# Shaping a minibinder against a fungal phosphodiesterase

The starting design is a helical minibinder of 70 residues, modelled against 2',3'-cyclic-nucleotide 3'-phosphodiesterase from Sphaerobolus stellatus. Every structure and binding outcome here is a prediction, with no experimental measurement behind it.

Target sequence: MGRSLWLVPAVDSPSTLALDALVSSLAQEHASPRFIPHVTLASVPDEVTPKQVHDCANSLSPVSFFFEAVCAGTTFYQSIYIAIKETPALKYTQNFVQRKLKVVKETPNFPHMSLCYGEGDRGKIIDNLKEDGKVIDVAGGGVIVAASSMIQAAELWLVDTTGSPDEWNVLLKVFLSDRRD

Starting design: SSGLSSAEVDRRVRELMRFYKDRMSPEELERFRDAIVNHLVKKYGEENRELIERIYDEFYEMKVEEERRQ

The two are predicted to dock like this:
Amino acid sequence: MGRSLWLVPAVDSPSTLALDALVSSLAQEHASPRFIPHVTLASVPDEVTPKQVHDCANSLSPVSFFFEAVCAGTTFYQSIYIAIKETPALKYTQNFVQRKLKVVKETPNFPHMSLCYGEGDRGKIIDNLKEDGKVIDVAGGGVIVAASSMIQAAELWLVDTTGSPDEWNVLLKVFLSDRRD
Amino acid sequence: SSGLSSAEVDRRVRELMRFYKDRMSPEELERFRDAIVNHLVKKYGEENRELIERIYDEFYEMKVEEERRQ
Repeated sequence: MGRSLWLVPAVDSPSTLALDALVSSLAQEHASPRFIPHVTLASVPDEVTPKQVHDCANSLSPVSFFFEAVCAGTTFYQSIYIAIKETPALKYTQNFVQRKLKVVKETPNFPHMSLCYGEGDRGKIIDNLKEDGKVIDVAGGGVIVAASSMIQAAELWLVDTTGSPDEWNVLLKVFLSDRRD
Repeated sequence: SSGLSSAEVDRRVRELMRFYKDRMSPEELERFRDAIVNHLVKKYGEENRELIERIYDEFYEMKVEEERRQ
């Protein structure tokens, strides 16, 4: 279909490893496609160059994803996901990238991080995750997923999302600034 | 409600608490105590509440001590 720009969690953090293990386990259990946990910032034109992506990354800092809820969607690629709180920093990052790369966005910003793709019984899958302690709702708001309530994104990836997830190809990976957090 | 012995509940709760302790800060363990304890009580039964709370607090103190020794 085209190219996407992803915010990707820090690869070696304990939270990222636990989240990736959960995503992989769900994909295996439900025979659905495997993927790397991420939040999509934008669909970008094929004309976007590596230099443009580097320029974006040089102007951006790592962003924290705060987990609001685990939700069931209605489509194959928005099936079971973590709704991410739209913080000022995340909103700024999305808007900055979209303006800099001249992205035409016709849908509302909707930050989310998928846990599982596909058309399975989403309600039952979420119920099982809660039964197993992998998803724990917090009174007053928020959710604990794989023992984390938030995760920090440290990388910006340009990805060709043509075809099925098995065929997706990472074209470029760029670290955001050196600031830890 | 689970039909498990207290010893088996103890073992399973400790396994899960090890997972949480390795991934949560002391502040997060304190903040999420009620949510996690209530989840475990729902799963293993109210009769195990005191056992579950005791194990939780044991792992919290382990984490606090680990942070102090750094």

Two binder helices cover a largely nonpolar target patch around Ile136, Val138, Ile144, Ala146 and Ala147. The first helix supplies Phe19, Tyr20 and Arg23, the connecting loop Met24, and the second helix Phe32 and His39. Each trial makes swaps in the best binder so far, called the working design.

## Trial 1: F32N+H39L

On the binder's second helix, Phe32 rests against target Val138, Ile144 and Ser149. Binder His39 touches target Gly133 and Ile136 and hydrogen-bonds to the Lys130 backbone. F32N+H39L likely makes a far looser binder and is dropped. No reliable bound structure emerges; losing either the nonpolar ring or the hydrogen bond could be responsible.

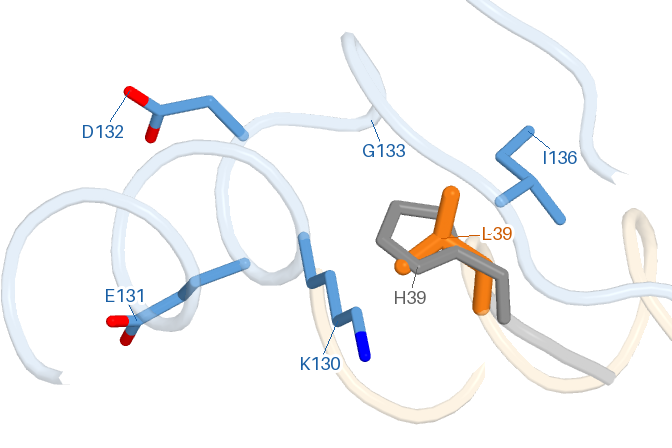
H39L near target Lys130, Gly133 and Ile136, with the old side chain gray, the new one orange and target residues blue. Each close-up shows one of several predicted models, with close polar atoms joined by dashes; the text goes by what most predictions agree on, which may be fewer bonds.

## Trial 2: Y20E+R23Y

On the binder's first helix, Tyr20 hydrogen-bonds to the target's Gly133 backbone and meets Ile136 and Ala147; binder Arg23 also touches that alanine. The predicted verdict on Y20E+R23Y is much worse. The variant cannot be placed with confidence, perhaps because glutamate brings charge onto a nonpolar surface, though neither swap is tested alone.

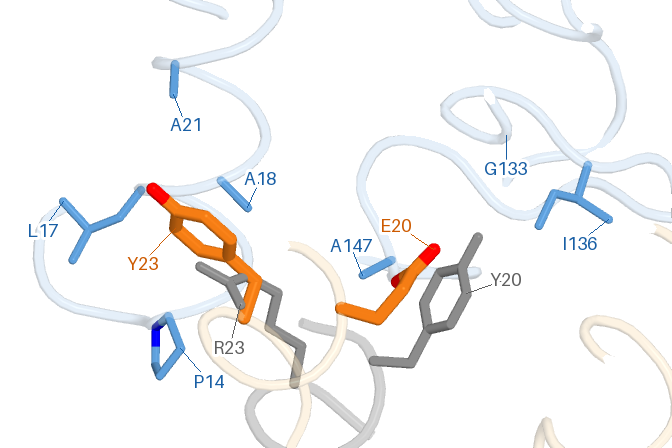
Y20E+R23Y near target Pro14, Gly133, Ile136 and Ala147.

## Trial 3: L16F

Binder Leu16, on the first helix, has no lasting contact with the target. L16F is predicted to be strongly affinity-enhancing and enters the working design. Phe16 only grazes target Gly133 and Ile136, while binder Tyr20 now reaches target Ile144. Such light contacts hardly explain the large gain; the ring may help position its neighbours.

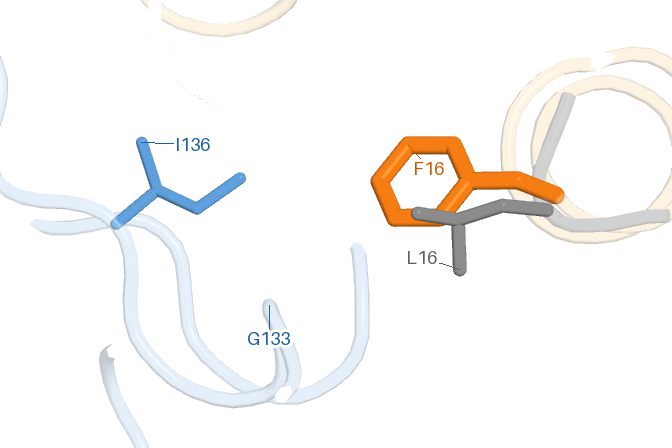
L16F beside target Gly133 and Ile136.

## Trial 4: Y20F+D34P+H39W

Binder Tyr20 now bonds to the target's Gly133 backbone and touches Ile144 and Ala147. On the binder's second helix, Asp34 makes no regular contact, and His39 lies against target Gly133 and Ile136. Against the working design, Y20F+D34P+H39W likely wins on binding, and all three swaps are kept.

Phe20 gives up the hydrogen bond but adds target Ile136. Trp39 covers target Asp132, Gly133 and Ile136 and hydrogen-bonds to the Lys130 backbone, while binder Pro34 stays outside the interface. Broader aromatic coverage may help, but no single swap can take the credit.

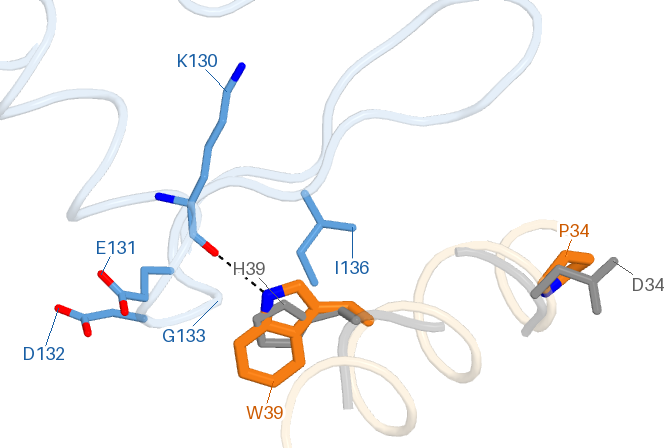
D34P+H39W, with target Lys130, Asp132, Gly133 and Ile136.

## Trial 5: R23F

Binder Arg23 now lies along target Pro14, Ala18 and Ala147. R23F is predicted to be roughly neutral for binding and is not kept. The ring retains those partners and adds target Ser15, but binder Phe19 loses target Ala18 and Ala146, so gain and loss may cancel.

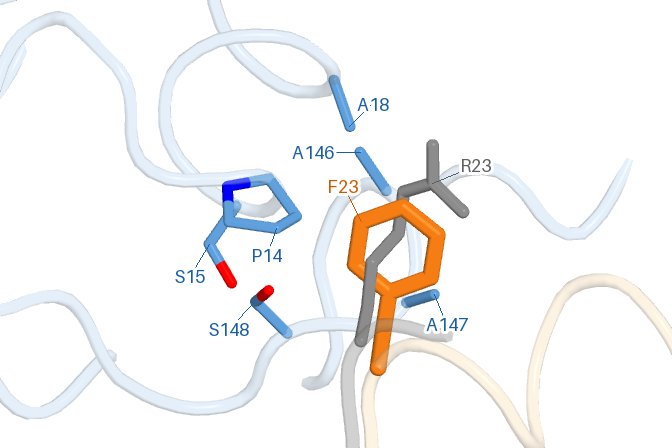
R23F among target Pro14, Ser15, Ala18 and Ala147.

## Trial 6: F20L

Binder Phe20 spans target Ile136, Ile144 and Ala147. After F20L, predicted binding deteriorates, so phenylalanine stays. Leucine reaches only target Ala147, which binder Met24 now touches too. The smaller side chain, though still hydrophobic, apparently lacks the reach to cover the isoleucines.

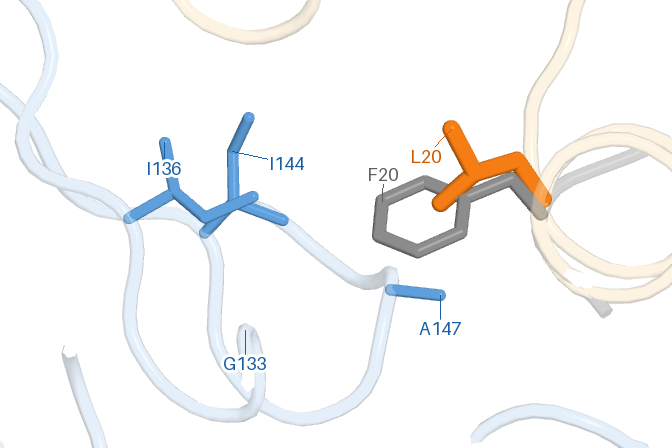
F20L facing target Ile136, Ile144 and Ala147.

## Trial 7: F19W+A35M

Binder Phe19 sits on target Ala18, Ala146 and Ala147, and binder Ala35, on the second helix, meets target Val138. F19W+A35M is expected to give a much looser binder and is discarded. No dependable binding arrangement is found. Both swaps add bulk, so crowding is a plausible cause.

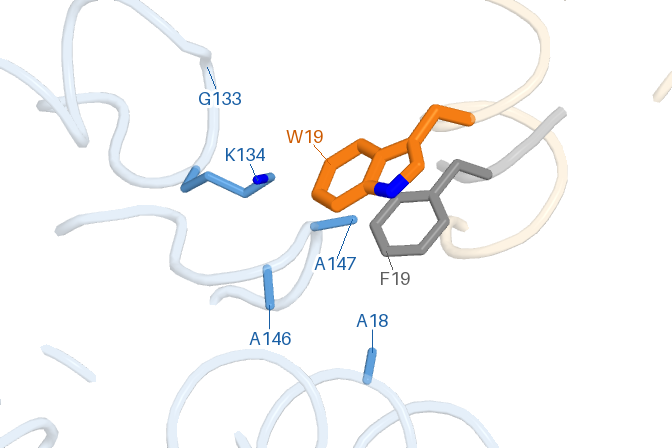
F19W near target Ala18, Ala146 and Ala147.

## Trial 8: F19V+M24Y+F32L

Binder Phe19 covers the same target alanines, Met24 in the binder's loop touches target Ile144, and binder Phe32 meets target Val138, Ile144 and Ser149. In brief, the prediction for F19V+M24Y+F32L is far worse. Its placement is too uncertain to show contacts; shrinking both phenylalanines while enlarging the loop residue may spoil the fit.

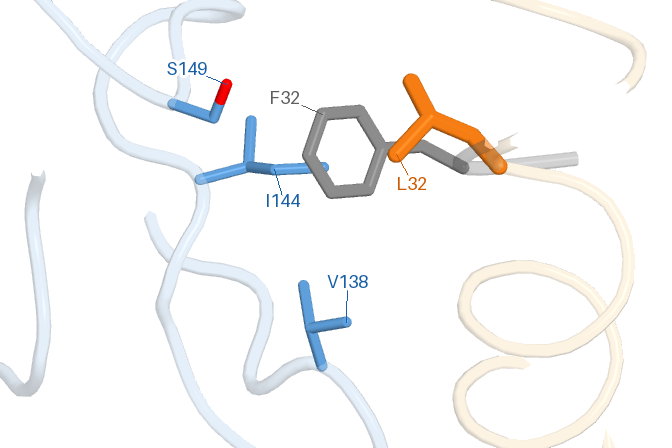
F32L near target Val138, Ile144 and Ser149.

## Trial 9: F20I+R23Y+W39R

These binder positions span the site: Phe20 at target Ile136, Ile144 and Ala147, Arg23 toward target Pro14, and Trp39 bonded to target Lys130. F20I+R23Y+W39R is computed to be sharply affinity-lowering and is set aside. No trustworthy complex results. Losing the ring at position 20 may contribute, as with F20L, but the effects cannot be separated.

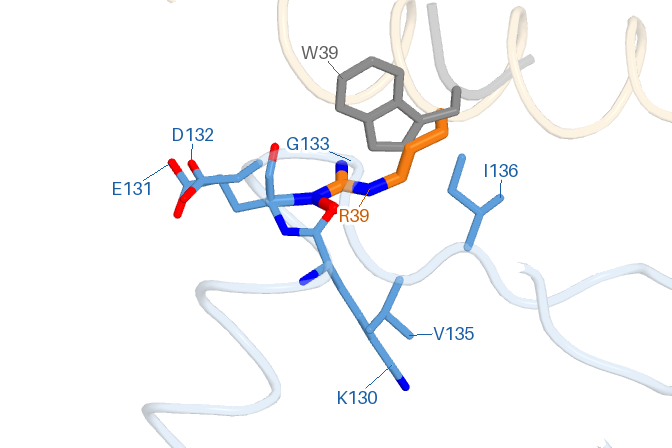
W39R near target Lys130, Asp132, Gly133 and Ile136.

## Trial 10: R23F+I36Y

Binder Arg23 contacts target Pro14, Ala18 and Ala147, while Ile36, on the binder's second helix, touches target Ile144. R23F+I36Y likely loses heavily to the working design on binding, and its position on the target is unresolved. Since R23F alone is about neutral, suspicion falls on Tyr36, which may be too large or polar here.

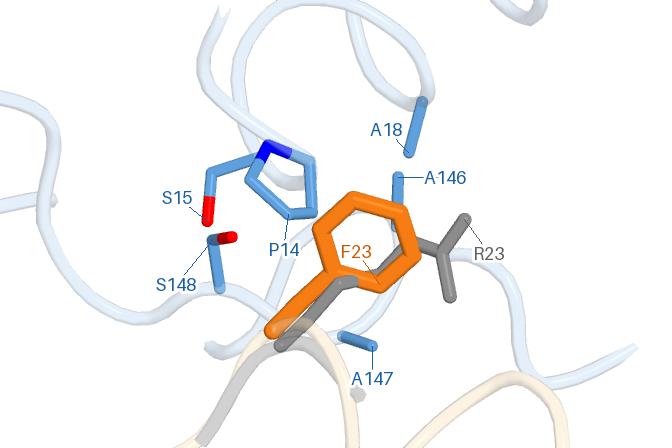
R23F near target Pro14, Ala18 and Ala147, with the variant laid onto the earlier design's pose.

## Trial 11: R23W+W39M

Binder Arg23 borders target Pro14, Ala18 and Ala147; binder Trp39 meets target Lys130, Asp132, Gly133 and Ile136. R23W+W39M is predicted to be highly detrimental to binding and is rejected. With no reliable structure, the cause stays open, although tryptophan might crowd position 23.

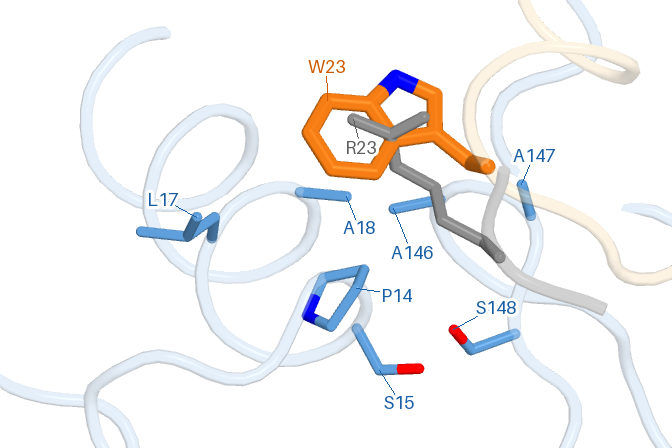
R23W near target Pro14, Ser15, Ala18 and Ala147.

## Trial 12: E28H

Binder Glu28, on the second helix, hydrogen-bonds to target Ser149. Modelled binding remains comparable after E28H, and glutamate is retained. Histidine merely brushes target Ser149 and Met150, suggesting that the hydrogen bond adds little, as is common where water competes.

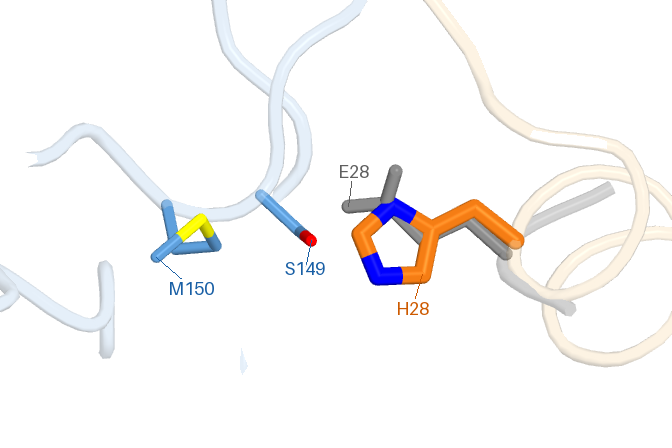
E28H beside target Ser149 and Met150.

## Trial 13: R23H+W39I

Binder Arg23 still adjoins target Pro14, Ala18 and Ala147, and binder Trp39 still bonds to target Lys130. R23H+W39I likely makes the binder looser and is not adopted. His23 keeps arginine's partners and adds a hydrogen bond to the target's Pro14 backbone, but Ile39 touches only target Ile136. Binder Phe20 and Ala35 also lose target Ile144 and Val138, respectively, so the cost may lie in poorer central packing.

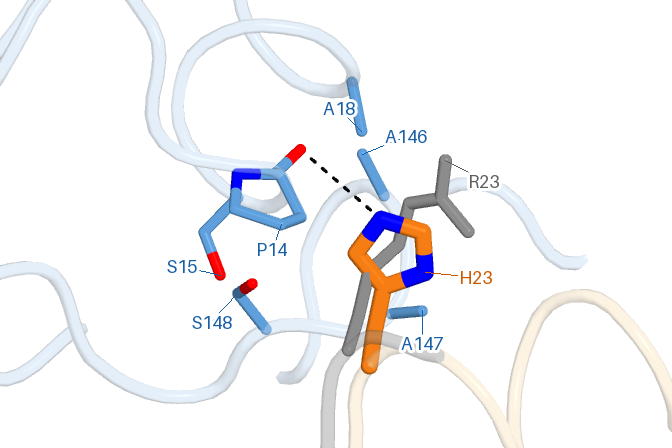
R23H among target Pro14, Ala18 and Ala147.

## Trial 14: D22F+R23V

Binder Asp22, on the first helix, just skims target Pro14, while binder Arg23 meets target Pro14, Ala18 and Ala147. In a word, the prediction for D22F+R23V is better, and both swaps join the working design.

Phe22 settles against target Pro14, Val23 contacts target Ser15 and Ala147, and binder Lys43 gains a hydrogen bond to the target's Glu131 backbone. Aromatic rings often pair well with proline, which may help, though neither swap is isolated.

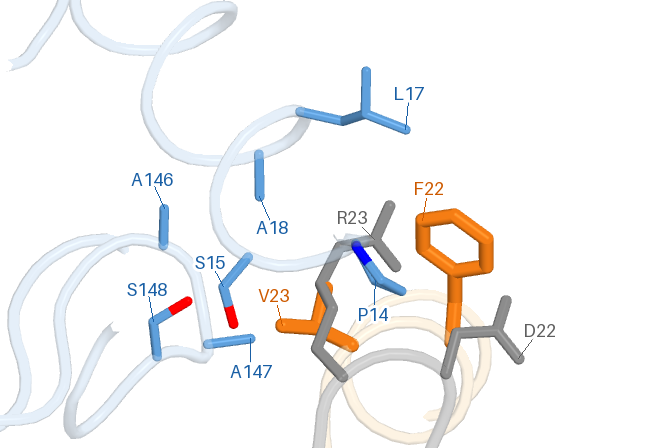
D22F+R23V near target Pro14, Ser15 and Ala147.

## Trial 15: W39S

Binder Trp39 bonds to the target's Lys130 backbone and covers Asp132, Gly133 and Ile136. W39S likely ties with the working design on binding, and tryptophan stays.

Serine touches only target Ile136. Binder Lys43 trades its bond to target Glu131 for a salt bridge with target Asp132, binder Phe16 gains target Gly133, and binder Glu28 loses its bond to target Ser149. The new contacts may offset the losses, making the large ring dispensable here.

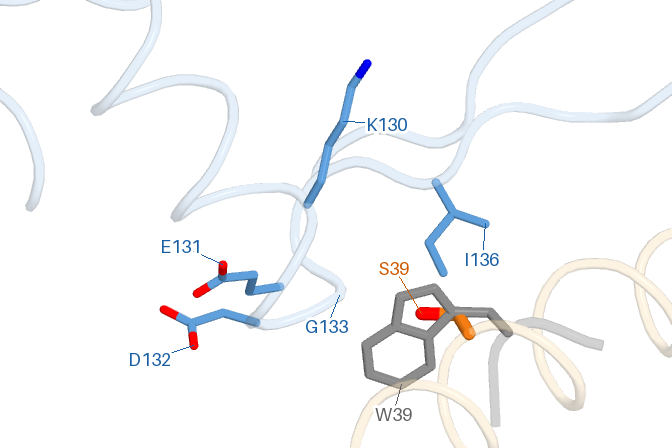
W39S near target Lys130, Asp132 and Ile136.

## Trial 16: F19K+F20L

Binder Phe19 covers target Ala18, Ala146 and Ala147, and binder Phe20 meets target Ile136 and Ala147. F19K+F20L is predicted to harm binding and is dropped. Lys19 finds no stable partner and Leu20 keeps only target Ala147, although binder Val23 gains target Pro14. Reduced nonpolar coverage is the probable cause, but F20L is already unfavorable alone, so lysine's share is unclear.

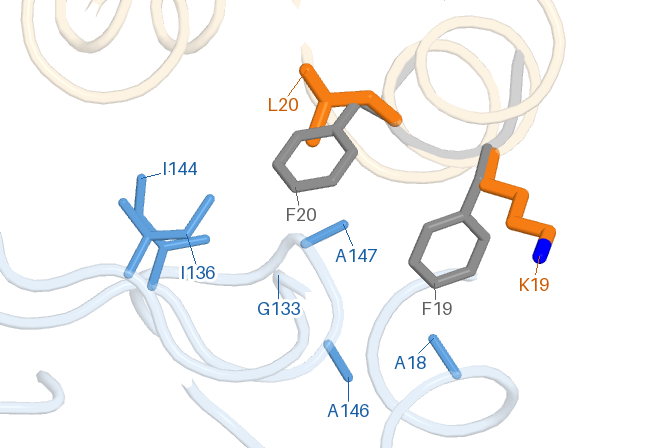
F19K+F20L facing target Ala18, Ile136, Ala146 and Ala147.

## The resulting design

The best design overall comes from trial 14 and carries L16F+Y20F+D22F+R23V+D34P+H39W. It is predicted to bind far better than the start, with a confidently modelled interface.

Final sequence: SSGLSSAEVDRRVREFMRFFKFVMSPEELERFRPAIVNWLVKKYGEENRELIERIYDEFYEMKVEEERRQ

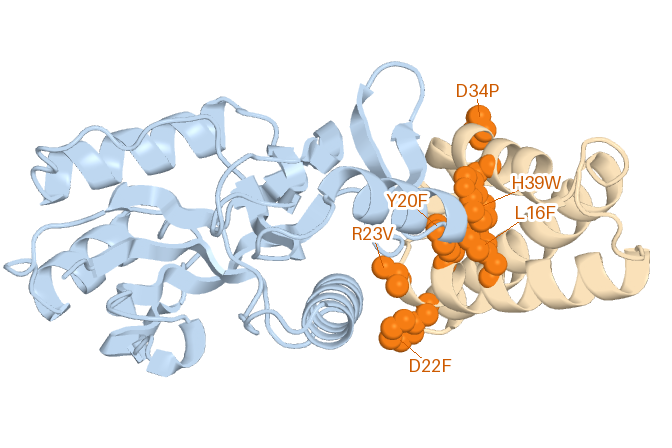
The whole final complex, with the target pale blue, the binder pale orange and side chains that differ from the start as orange spheres.

## What this target wants from a binder

The predictions favor a nonpolar centre. Binder Phe19 and Phe20 cover the target's alanines and Ile136, while binder Met24, Phe32, Ala35 and Ile36 surround target Val138 and Ile144. Single swaps support phenylalanine over leucine at binder positions 16 and 20, even though Phe16 makes little direct contact. Evidence for the other central positions comes only from combined swaps.

The edges appear more tolerant. Near target Pro14, the predictions favor binder Phe22 and Val23 as a pair. Binder Glu28, Trp39 and Lys43 supply hydrogen bonds, yet histidine at 28 or serine at 39 does about as well where tried.

The predictions argue against combinations that put charged or small polar residues at binder positions 19, 20 or 32, shrink those rings, or add bulk at 19, 24, 35 or 36.